Student: The target is a bacterial N-acetyltransferase domain-containing protein.

Target sequence: MPVLTHRLARLDDLPDLRSLMQRAIEGLQRGYLTPAQIRTSHKVMGLDTQLVHDQSYFIVEREGRIAGCGGWSWRATLFGGDDSVVARAPAALDPTTDAARIRAMYTDPAFVRQGVGSAIIALCEGAARAHGFRRAEMMATLAGVPLYTAHGYRPIEPFTTDPIDGVTVPLIRMGKDLA

Starting minibinder: NEPERKVEELLAFLRSKTFDELEALFNKVAKKFKMEQKHVDTVKKNPSRATFKIWIIFLYLEHGDAVIFALQ

Modelled complex:
Amino acid sequence: MPVLTHRLARLDDLPDLRSLMQRAIEGLQRGYLTPAQIRTSHKVMGLDTQLVHDQSYFIVEREGRIAGCGGWSWRATLFGGDDSVVARAPAALDPTTDAARIRAMYTDPAFVRQGVGSAIIALCEGAARAHGFRRAEMMATLAGVPLYTAHGYRPIEPFTTDPIDGVTVPLIRMGKDLA
Amino acid sequence: NEPERKVEELLAFLRSKTFDELEALFNKVAKKFKMEQKHVDTVKKNPSRATFKIWIIFLYLEHGDAVIFALQ
Repeated sequence: MPVLTHRLARLDDLPDLRSLMQRAIEGLQRGYLTPAQIRTSHKVMGLDTQLVHDQSYFIVEREGRIAGCGGWSWRATLFGGDDSVVARAPAALDPTTDAARIRAMYTDPAFVRQGVGSAIIALCEGAARAHGFRRAEMMATLAGVPLYTAHGYRPIEPFTTDPIDGVTVPLIRMGKDLA
Repeated sequence: NEPERKVEELLAFLRSKTFDELEALFNKVAKKFKMEQKHVDTVKKNPSRATFKIWIIFLYLEHGDAVIFALQ
């Protein structure tokens, strides 16, 4: 495997990250969602710049290119981005009782199956553990379920987004003990 | 990774199915694995390919290979 490197995302990265997220949603969800659901996904997913400001959003690079991104949060919001209709919950979680949130995980379709998602998960789990969290959770797309399963995440409950023009996006809330 | 591969294979299997086939598979596993009636009712109120798939995957993640055997 080629060497993967990582760093924290900065505000200067936002244009490249938005382009990557568009490619990931269009390229990786196609086998799991209808065209209408993919269009709706752009409205319920995306970049949450709070994660960049919080210094909790990672970029993984290969050969000088951004291969993927993803982050974690000590705040209650489970999914959604700046431009999504999903409600924000910015309040801090209690690390001793609440699960850290794994959020906004995207892999460039050109870099799939090269360990990018696994590297980001490891970074997020390490950071969450260092902040005192004993559990982690995410709202997983069907396309992401194999990755999270491989990392020991277990299902908590199915979830569907609120309808947008009659269209819902299916998700599964998944969780893992970090300790 | 065997668990990752099995989930991927199940997703590919379900992707090949028609709406009617997915509905039949969902009904079979929902009954066999005693899915709560409130969830069954919710699925039947707004049935879709995506909804059938997500519940079959959820049941697989909960019950493991027994679900795969039931789908055969």

Tutor: All the structures and binding effects discussed here are computed predictions, not measurements.

Student: Is binding lost with L11S, in the binder's first helix?

Tutor: Yes, predicted binding declines. L11 rests against target Y32 and P146, and the serine variant cannot be placed reliably. A small polar side chain probably covers those rings poorly.

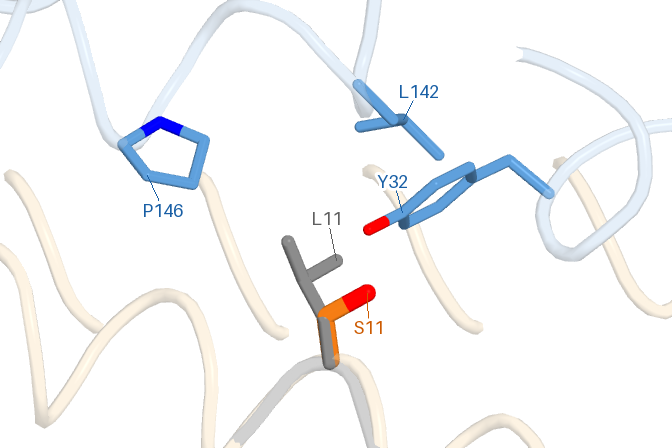
L11S overlaid on the earlier pose, with the old side chain gray, the new one orange, and target Y32, L142 and P146 blue. Throughout, dashed lines are the polar contacts of just the one model drawn; some don't hold up in repeat predictions, and the text doesn't count them.

Student: Is F58K, in helix 4, an improvement or a regression?

Tutor: Neither; it is predicted to perform on par. F58 lies along the target strand from P155 to P158. Lysine touches target P155, P158 and I172, so its long carbon chain may stand in for the ring.

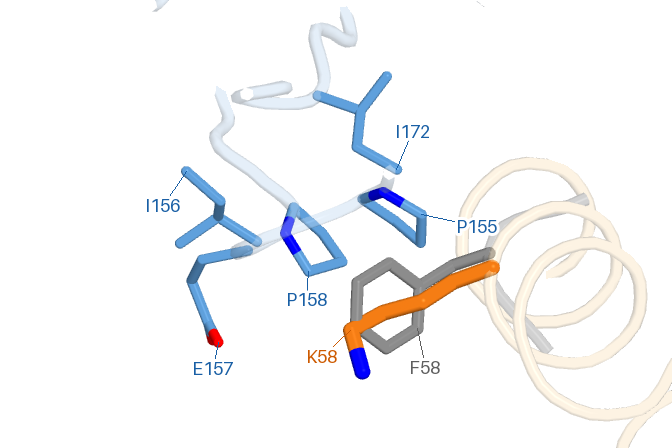
F58K beside target P155 to P158 and I172.

Student: How would L11M with F58L change engagement with the target?

Tutor: It greatly weakens predicted engagement. The original residues meet target Y32, P146 and the P155 strand, but the variant's pose is too uncertain to show what replaces those contacts. Neither substitution can be blamed alone.

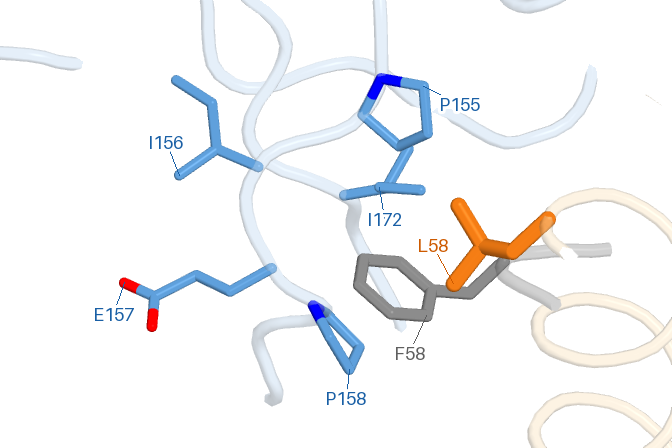
F58L beside target P155 to P158 and I172.

Student: Is the W55Y variant a tighter or a looser binder than the start?

Tutor: Much tighter, by prediction, and it becomes the running best. Either ring on helix 4 touches target P158. Binder H39 now reaches target E157 and P158, and binder F58 adds target I172, while binder R15 leaves target G31. The smaller ring may let its neighbors settle closer.

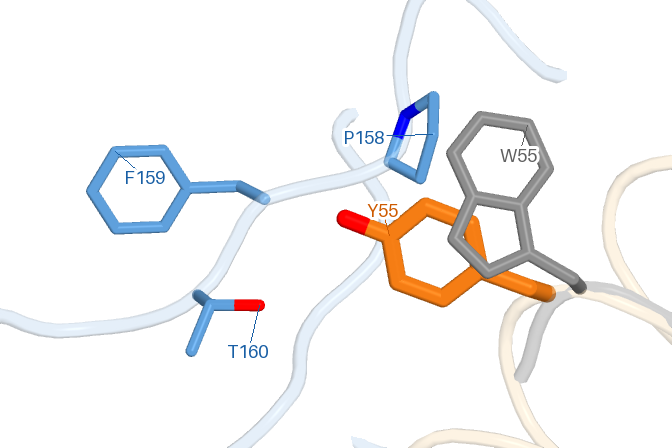
W55Y beside target P158, F159 and T160.

Student: Is A50Y a gain-of-affinity substitution?

Tutor: No, it reduces predicted affinity. A50, on helix 4, sits against target P170, whereas tyrosine reaches target Y32, L33, T34 and Q37 instead. The spot beside the proline seems to suit something small.

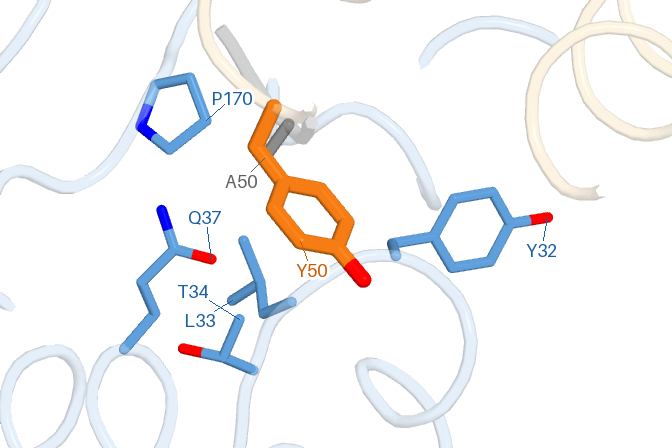
A50Y among target Y32, L33, T34, Q37 and P170.

Student: Would T42E with A70E bind any differently from the running best?

Tutor: No, essentially no differently in the model. On helix 3, T42 only grazes target T160, and glutamate hydrogen-bonds to it without evident benefit. Position 70, on helix 5, makes no lasting contact either way.

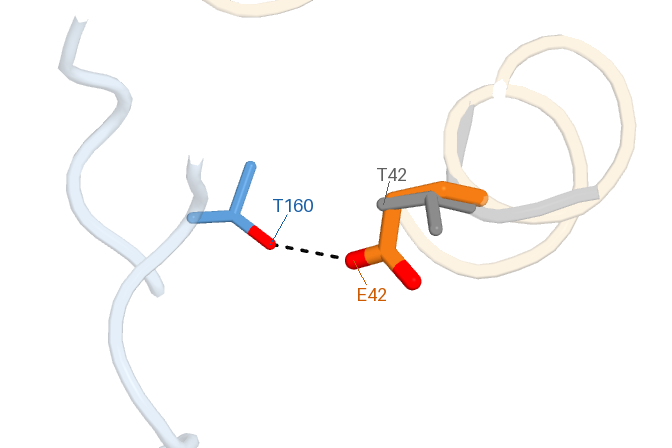
T42E beside target T160.

Student: Is binding lost with N46Y and I57L?

Tutor: No, predicted binding improves, and both carry forward. Loop residue 46 goes from brushing target T160 and T168 to lying against P163 and T168. On helix 4, residue 57 trades target L142 for V145 and I172. Either could improve the nonpolar fit, and this round does not separate them.

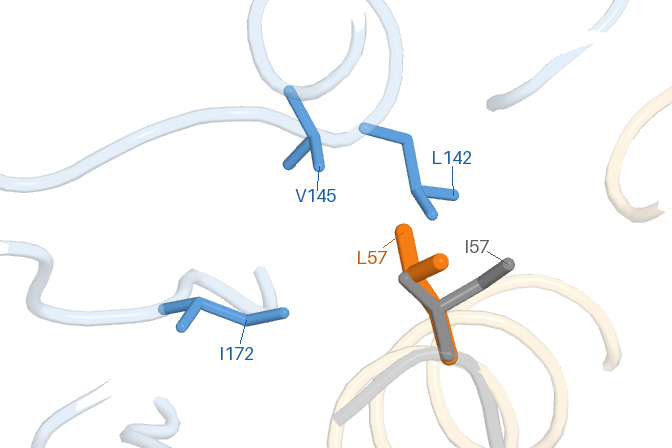
I57L among target L142, V145 and I172.

Student: Is K53M with I54A an improvement or a regression?

Tutor: A predicted improvement, so this helix 4 pair joins the running best. Residue 53 shifts from target L142 to Y32. Residue 54 keeps target L142 and P170 but gives up L171 and I172. Binder R15 also gains target G31 and Y32, and binder T42 gains target T160. Less bulk, less charge, or both may help the binder seat itself.

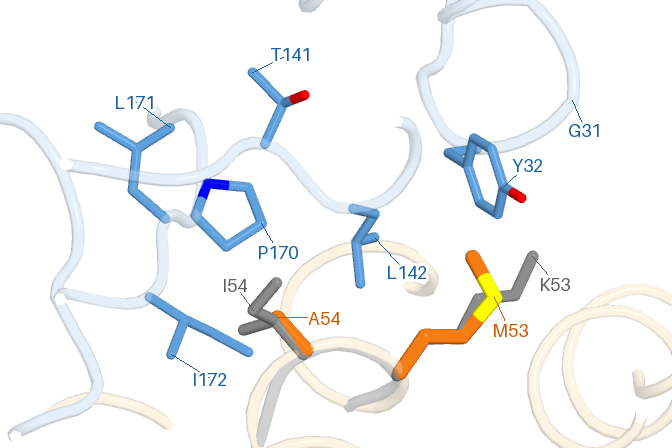
K53M and I54A near target Y32, L142, P170 and I172.

Student: How would S48T with A50S change engagement?

Tutor: Predicted engagement is unchanged. Loop residue 48 loses its hydrogen bond to target Q37, but the new S50 supplies one while still touching target P170. One bond may compensate for the other.

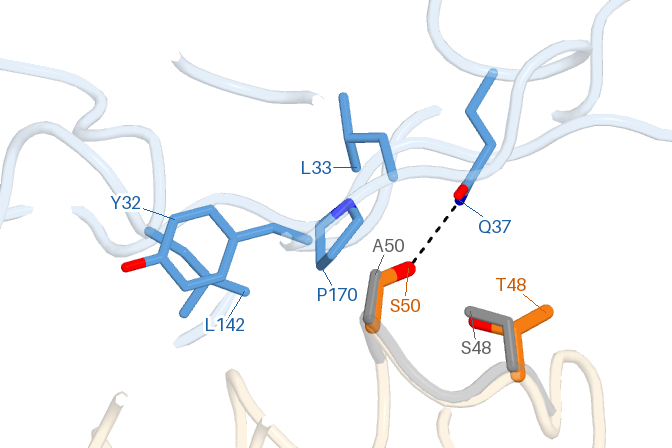
S48T and A50S near target Y32, Q37 and P170.

Student: Is the E62D variant tighter or looser?

Tutor: Neither; computed affinity matches the running best. Both acids on helix 4 merely skim target R154 and P155, so shortening the side chain disturbs little.

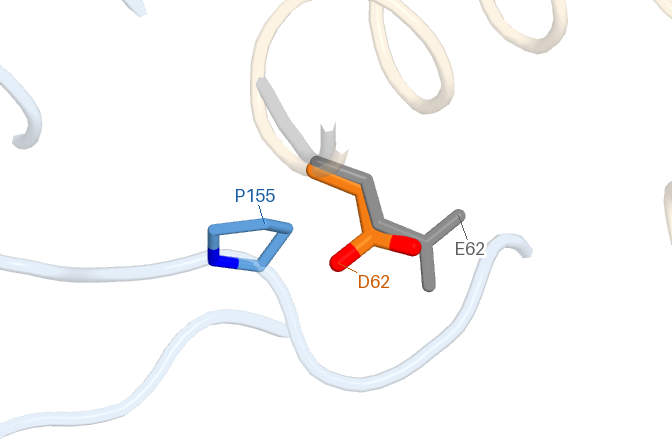
E62D beside target P155.

Student: Does R15M with Y46N bring a gain of affinity?

Tutor: No, predicted affinity is unchanged. On helix 1, methionine keeps arginine's contacts with target G31 and Y32. The restored asparagine keeps target T168 and exchanges P163 for T160. Binder Y46 therefore looks dispensable, at least alongside M15.

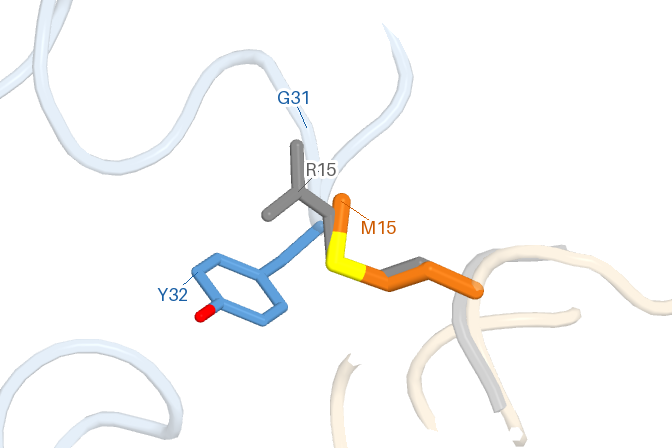
R15M beside target G31 and Y32.

Student: Would A12E with L57T bind any differently?

Tutor: No, binding is expected to be much the same. Position 12, on helix 1, has no stable contact before or after. Residue 57 keeps target I172 and swaps V145 for L142, with threonine's methyl group perhaps preserving enough nonpolar contact.

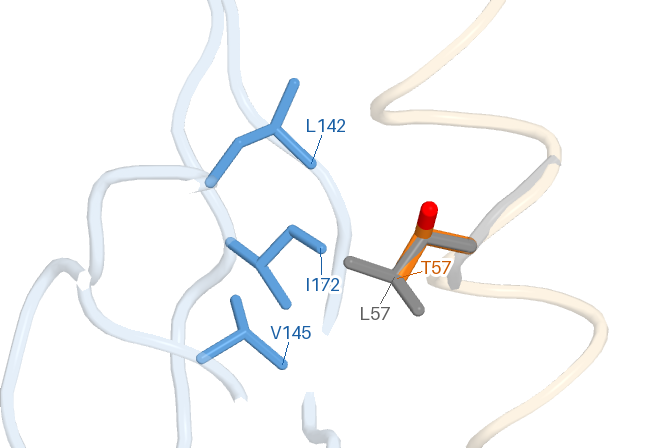
L57T among target L142, V145 and I172.

Student: Is binding lost with R15F and S48Y?

Tutor: Yes, modelled binding declines. Residue 15 keeps target G31 but loses Y32, and residue 48 hydrogen-bonds to the backbone of target G166 instead of to Q37. Either loss could matter.

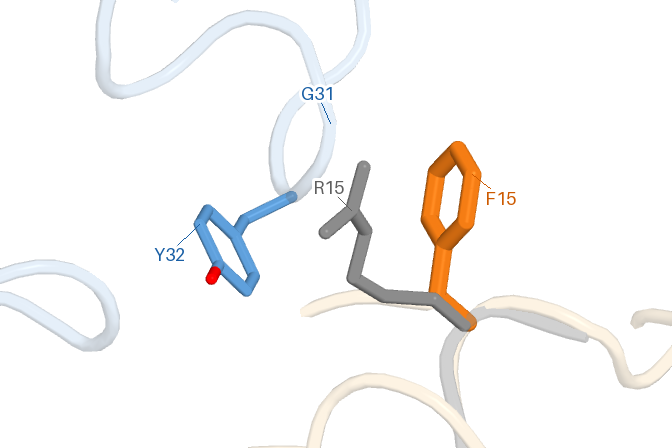
R15F beside target G31 and Y32.

Student: Is N1I an improvement or a regression?

Tutor: Neither; the prediction puts it on par. N1, at the binder's tip, touches target A150, while isoleucine finds no steady partner. That contact appears to contribute little.

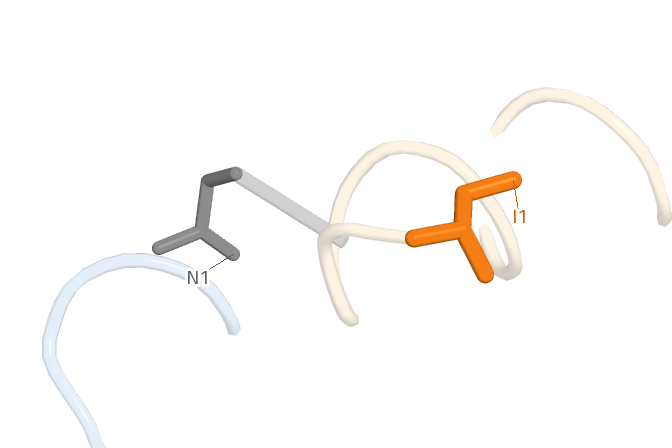
N1I with the earlier binder overlaid on the new pose, and no target residue near enough to draw.

Student: How would R15K change engagement?

Tutor: It leaves predicted engagement unchanged. Lysine, also long and flexible, keeps target G31 and Y32. A salt bridge appears between binder K38 and target E157, without apparent advantage.

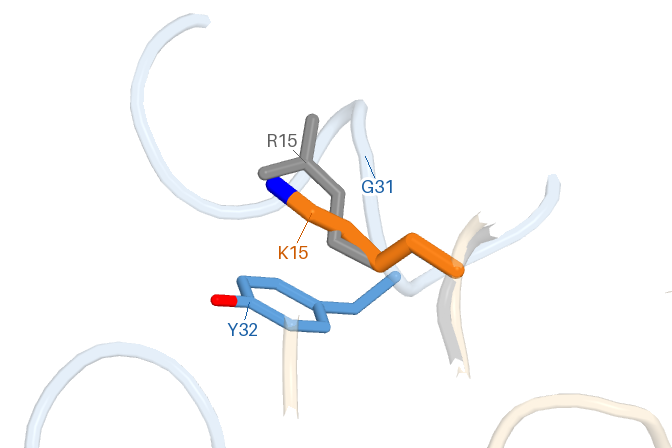
R15K beside target G31 and Y32.

Student: Does E4K with E8L make a tighter or a looser binder?

Tutor: Neither, by prediction. On helix 1, residue 4 still meets target P146 and A150. Residue 8 keeps target P146 but loses its salt bridge to R113, and binder V7 slips off target V145. Covering the proline may matter more than charge here.

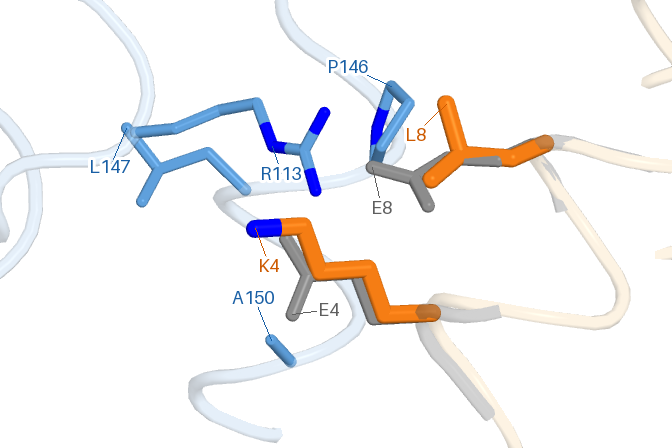
E4K and E8L near target R113, P146, L147 and A150.

Student: Does S48P with F58V raise affinity?

Tutor: No, predicted affinity falls sharply. Proline lacks the hydroxyl for bonding to target Q37. Valine keeps target P158 and I172 but no longer spans P155 to E157. Binder T42 and L61 also lose target T160 and V145, respectively. Either substitution, or both, could be responsible.

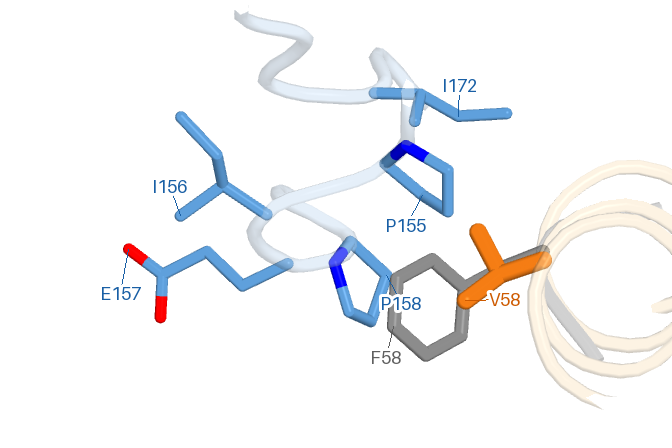
F58V beside target P155 to P158 and I172.

Student: Which design ranks highest overall?

Tutor: The one carrying N46Y, K53M, I54A, W55Y and I57L. It is predicted to bind far better than the start, with a confidently modelled interface.

Its sequence: NEPERKVEELLAFLRSKTFDELEALFNKVAKKFKMEQKHVDTVKKYPSRATFMAYILFLYLEHGDAVIFALQ

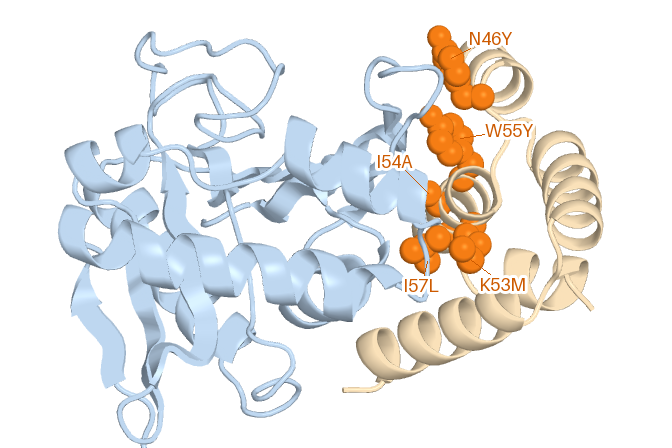
The final complex, with the target pale blue, the binder pale orange, and side chains that differ from the start as orange spheres.

Student: What does this target want from a binder?

Tutor: The predictions favor a largely nonpolar face built from helices 1 and 4. On helix 1, they favor leucine at 11 against target Y32 and P146, with binder V7 alongside. Position 15 accepts long, flexible side chains.

On helix 4, the clearest preference is tyrosine over tryptophan at 55, which in the final model touches target P158 and hydrogen-bonds to T160. Position 50 suits a small residue, and methionine at 53 with alanine at 54 is favored as a pair. Binder L57, F58 and L61 cover target V145, I172 and the P155 strand, with lysine also tolerated at 58. A hydroxyl at 48 or 50 that reaches target Q37 seems worth keeping.

The predictions discourage serine at 11 and tyrosine at 50, along with the pairs L11M with F58L, R15F with S48Y, and S48P with F58V.